User: The target is a HotDog ACOT-type domain-containing protein from Olsenella.

Target sequence: MLLSRNVAGPHASREAPRPVQPLVTHRFVATGELNHHGTLFGTVMAQWFVEAAFLCAVDTVGDSDSVVFVRLHDMDFVTPVHLGETLRFEAVPLVAGTTSLTVHARARVGERPVTRGFVTFVHVDGQGRPLPHGLRLEPSSDEERSLVREVQSYLGA

Starting binder: MTYRLRASLYRDDDGRVVLKYRLFDADDREVDRVTLSAPDIAALRRAIASFRFEDFFDHFPGFTRESFTSLANALLSRFPRPRD

Predicted structure:
Amino acid sequence: MLLSRNVAGPHASREAPRPVQPLVTHRFVATGELNHHGTLFGTVMAQWFVEAAFLCAVDTVGDSDSVVFVRLHDMDFVTPVHLGETLRFEAVPLVAGTTSLTVHARARVGERPVTRGFVTFVHVDGQGRPLPHGLRLEPSSDEERSLVREVQSYLGA
Amino acid sequence: MTYRLRASLYRDDDGRVVLKYRLFDADDREVDRVTLSAPDIAALRRAIASFRFEDFFDHFPGFTRESFTSLANALLSRFPRPRD
Repeated sequence: MLLSRNVAGPHASREAPRPVQPLVTHRFVATGELNHHGTLFGTVMAQWFVEAAFLCAVDTVGDSDSVVFVRLHDMDFVTPVHLGETLRFEAVPLVAGTTSLTVHARARVGERPVTRGFVTFVHVDGQGRPLPHGLRLEPSSDEERSLVREVQSYLGA
Repeated sequence: MTYRLRASLYRDDDGRVVLKYRLFDADDREVDRVTLSAPDIAALRRAIASFRFEDFFDHFPGFTRESFTSLANALLSRFPRPRD
């Protein structure tokens, strides 16, 4: 579920941030998702990964029609996934700009890491124009600060 | 040898759509990359279709030349057009 970050704002426009908790989704690997080597198609894994991140962004901003995918930052394909395995995706909102939200997502099978990366979405109005979301996120742990440094190191971010 | 693939998809400051595949070795060193960029999504799809993701990327488990093309197209299918 979601992990809380205890960050307090000093005045009303800086109310305590929303709790930062992972959004968890699961995907079962069936025969229709396998390549001829018997492993999960990378295309299916990428679709599931971006979808898990998208769900996190929607949950954070509050409306699926107001969030658009604009950037994928270095999705790692770490290990293959086989028939009958269940992927557990965990996604957290990590960095908020004025209109943008960058989500960190990762997936594993049991304890085995499978994929990880960062996805940036933009909050938009009914005509697709960028719109401030009003969110504030601050890292509260060494892990979160390290993830923020990692995503900020990518060019074009 | 075990390799890790990193995929990136974004629109740069000039509005071009950029797809990158980067390959890393076990020491986290980048050993190869493919960068495709185009002025719009349709042009990038054409570049992907004609690009030969040859031998080096074929070593990666679960990927063939067609798989890299399909992955690129699957990622692009969720990528918005800024000038519709």

All structures and binding outcomes here are predicted from modelled complexes, not measured.

If S67Q were the only change to the binder, would binding remain the same?

Expert: Yes, it is predicted to stay about the same, so Ser67 remains. In the second helix, serine grazes the target's Thr43, whereas glutamine grazes Asn35. Contacts gained along that helix, including a salt bridge to the target's Glu51, may offset those lost by the binder's Gly62 and Phe63.

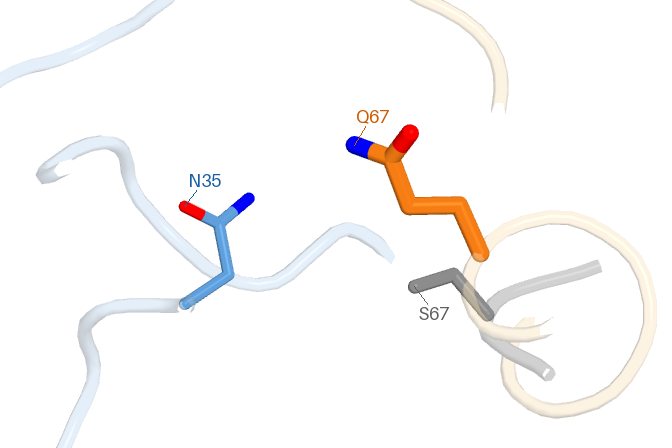
S67Q near the target's Asn35, with the old side chain gray, the new one orange and target residues blue. The close-ups each come from a single predicted structure, whose polar contacts are dashed; the text counts only contacts that most of the models share.

User: Does L9P enhance binding?

Expert: No, it reduces predicted binding and is dropped. Leu9, in the binder's first strand, rests against the target's Phe69 and forms a backbone hydrogen bond with Leu72. Proline yields no reliable pose, plausibly because it lacks the amide hydrogen used in strand pairing.

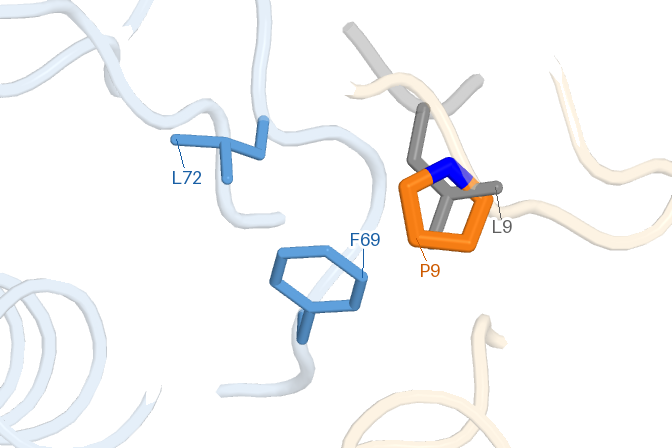
L9P with the target's Phe69 and Leu72.

User: Does the R6K variant lose affinity?

Expert: No, predicted affinity is preserved, and Arg6 stays. This first-strand arginine lies against the target's Asp74 and Asp76, forming a salt bridge with the latter. Lysine keeps only the Asp74 contact, suggesting that the bridge is dispensable.

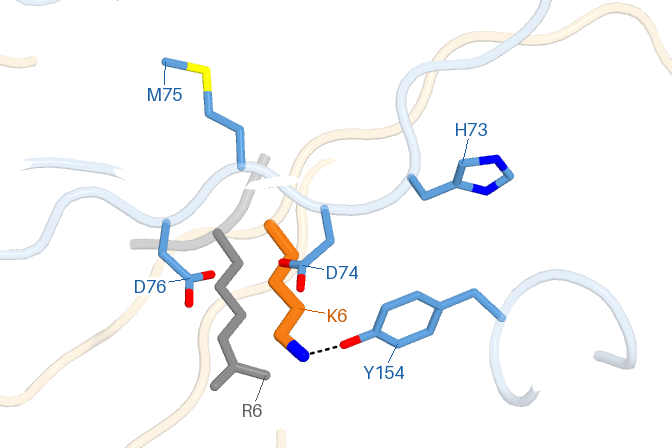
R6K beside the target's His73 through Asp76 and Tyr154.

User: Does R11Y outperform the running best?

Expert: No, they perform alike in the predictions, so nothing changes. Arg11, further along the same strand, only brushes the target's Val70 and Arg71, and tyrosine makes no lasting contact. Neither side chain seems to contribute much.

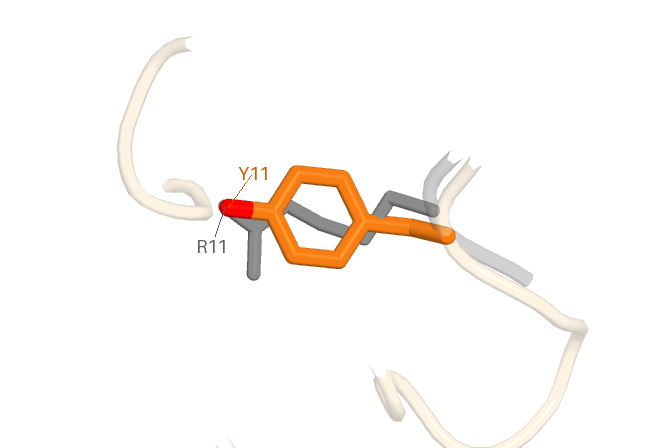
R11Y, with no target residue close enough to show.

User: With F79T, is binding tightened or loosened?

Expert: Tightened, going by the model, and it becomes the running best. Phe79, in the second helix, touches the target's Phe69 and Val70; threonine keeps only Val70. The binder's Leu9 and Arg78 also leave Phe69, while Leu76 moves onto it, Leu75 trades the target's Leu72 for Val50, and Pro61 reaches His37. Removing the bulky ring may let the helix settle better.

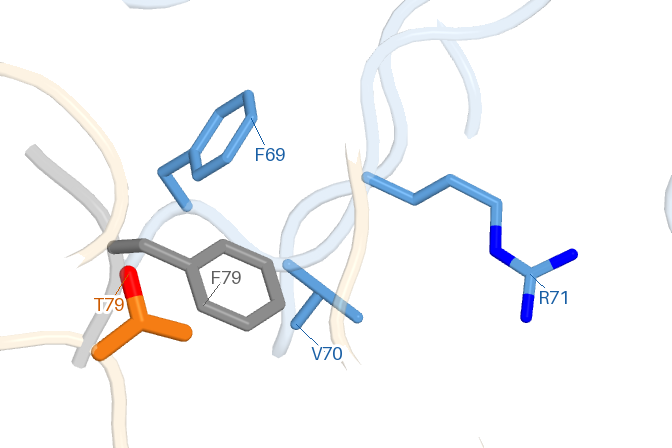
F79T with the target's Phe69, Val70 and Arg71.

User: Should I expect A7L to leave binding intact, or change it?

Expert: Expect a change for the better, and Leu7 is carried forward. It keeps alanine's backbone hydrogen bonds to the target's Asp74 and Met75 and also reaches Phe77, probably burying more hydrophobic surface. Elsewhere, the binder's Gly62 gains a backbone bond to the target's Gly42, and Phe63 meets Thr43.

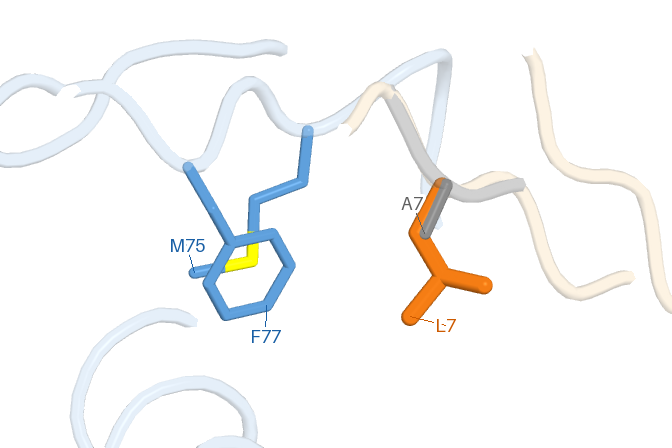
A7L with the target's Met75 and Phe77.

User: If L9W were the only difference from the running best, would binding remain the same?

Expert: No, it is predicted to decrease sharply, so Leu9 stays. Leucine pairs with the backbone of the target's Leu72, but tryptophan cannot be placed with confidence. Its large ring may crowd the paired strands.

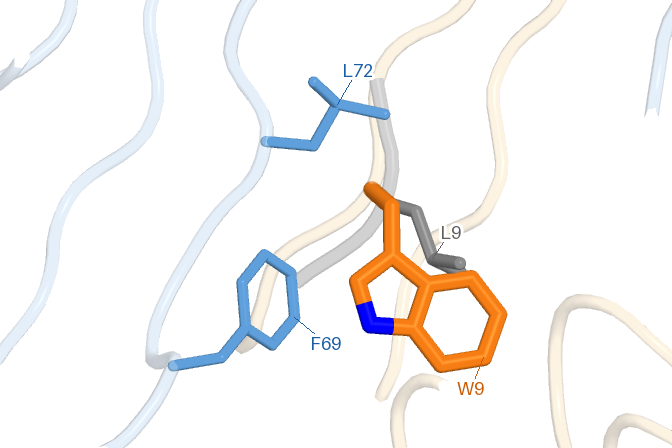
L9W with the target's Phe69 and Leu72.

User: Does L9I enhance binding?

Expert: Yes, it greatly enhances predicted binding and joins the running best. Both residues make the same backbone bond to the target's Leu72, so contacts don't explain the gain. Isoleucine's beta-branched side chain favors strands and may steady the pairing, without proline's backbone constraint or tryptophan's bulk.

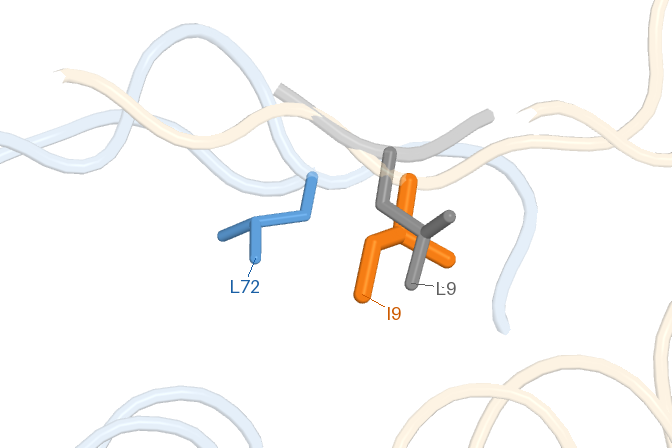
L9I with the target's Leu72.

User: Does the P61E variant lose affinity?

Expert: No, computed affinity is essentially unchanged, and Pro61 remains. In this binder loop, both residues touch the target's His37 and hydrogen-bond to Asn35 through their backbone, which may explain why either serves.

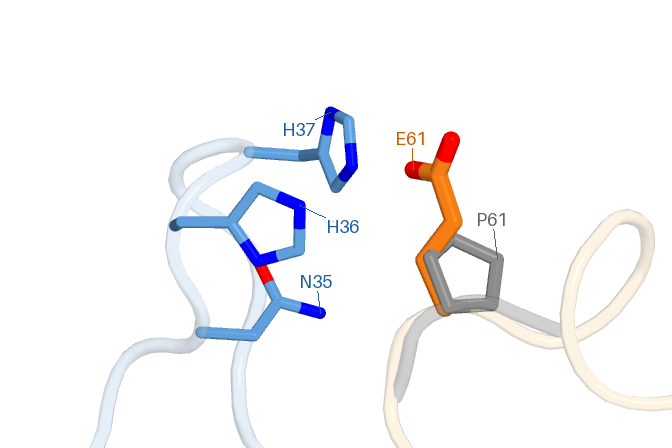
P61E with the target's Asn35, His36 and His37.

User: Does F57W outperform the running best?

Expert: No, it is predicted to underperform and is set aside. Neither ring at this loop position holds a contact with the target. The decline comes despite a new hydrogen bond from the binder's Thr79 to the backbone of the target's Phe69, so the interface offers no clear explanation.

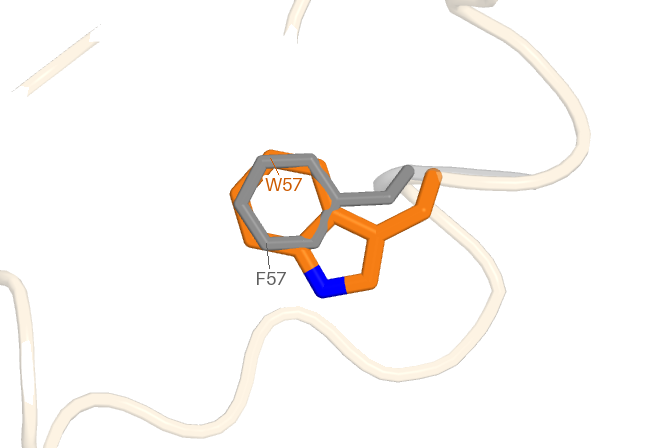
F57W, with no target residue close enough to show.

User: On the current running best, does S67Q tighten or loosen binding?

Expert: It loosens it, according to the model, so Ser67 stays. Serine now sits against the target's Thr43. Glutamine keeps that contact and adds Phe41, and the Thr79 hydrogen bond appears again, yet these additions bring no benefit. A substitution that was neutral in the first round may fit less comfortably in the rearranged interface.

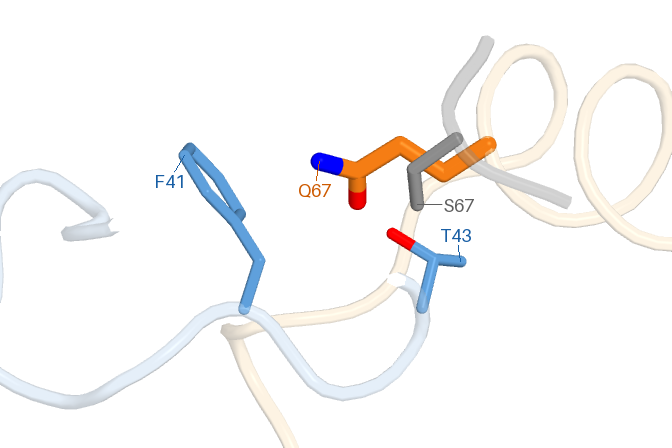
S67Q with the target's Phe41 and Thr43.

User: Should I expect G62D to leave binding intact, or change it?

Expert: Expect an improvement, and Asp62 enters the running best. It preserves this loop glycine's backbone bond to the target's Gly42, adds hydrogen bonds to Asn35 and Thr39, and leans against Phe41. A short carboxylate accepts hydrogen bonds well and probably anchors the binder's loop to these polar groups.

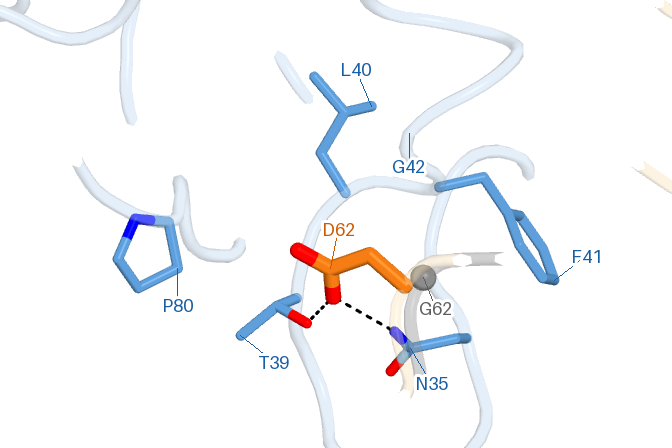
G62D with the target's Asn35, Thr39 through Gly42, and Pro80.

User: If T64H were the only difference, would binding remain the same?

Expert: No, the prediction falls steeply, and Thr64 is retained. Threonine has no persistent target contact, and histidine only skims the target's Phe41. A backbone bond that the binder's Arg11 now makes with the target's Val70 also disappears. Threonine may help shape the loop leading into the second helix, though the contacts don't establish that.

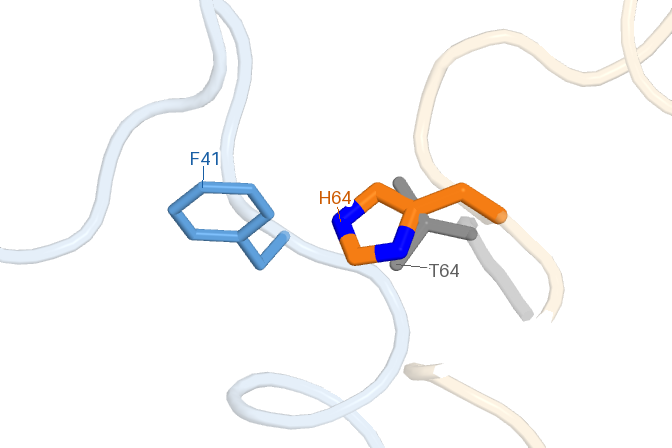
T64H with the target's Phe41.

User: With Asp62 in place, does F57W enhance binding?

Expert: No, it again reduces predicted binding and is discarded. Position 57 still stays clear of the target, and Arg11 loses its bond to the target's Val70. Both rounds would fit a larger ring disturbing the binder's own packing.

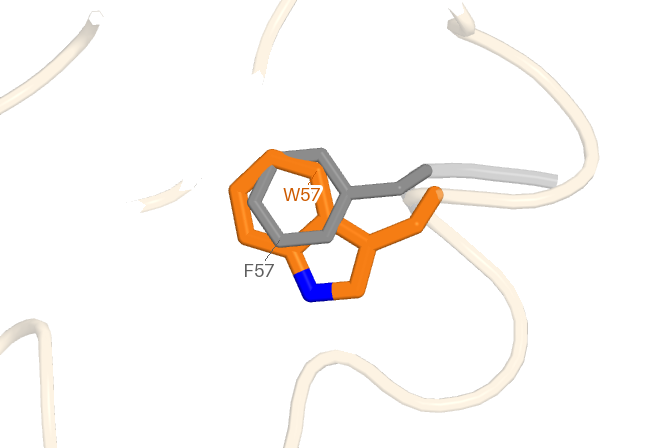
F57W, again with no target residue near enough to draw.

User: Does the S77A variant lose affinity?

Expert: Yes, predicted affinity is lost, so Ser77 stays. Neither residue at this second-helix position engages the target consistently. The bond between Arg11 and the target's Val70 disappears here too, but why this distant substitution affects it is unclear.

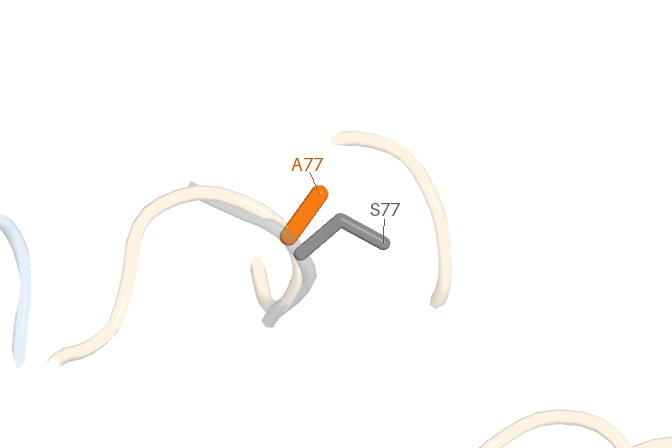
S77A, with no target residue close enough to show.

User: Which design is best overall?

Expert: The one carrying F79T, A7L, L9I and G62D, predicted to bind far better than the starting binder: MTYRLRLSIYRDDDGRVVLKYRLFDADDREVDRVTLSAPDIAALRRAIASFRFEDFFDHFPDFTRESFTSLANALLSRTPRPRD

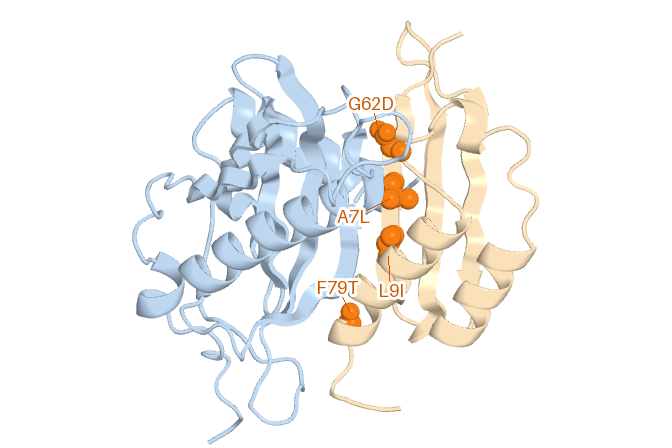
The whole final complex, with the target pale blue, the binder pale orange and side chains that differ from the start as orange spheres.

User: What does this target want from a binder?

Expert: The predictions favor a strand that pairs with the target's backbone from Val70 to Phe77, using binder positions 5, 7, 9 and 11. Isoleucine does best among the residues tried at 9. The target's Phe77 suits hydrophobic neighbors, here Leu5, Leu7 and Phe63, while its Asp74 and Asp76 meet the binder's Arg4, Arg6, Ser8 and Arg22, with lysine tolerated at 6.

In the loop, the models favor aspartate at 62 to hydrogen-bond with the target's Asn35 and Thr39. In the second helix, Leu71 and Leu75 cover the target's Thr43, Ala46, Gln47, Val50 and Phe69, with a small serine preferred at 67 and threonine over phenylalanine at 79.

The predictions argue against proline or tryptophan at 9 and glutamine at 67. They also disfavor tryptophan at 57, histidine at 64 and alanine at 77, even though those binder positions make little or no contact with the target.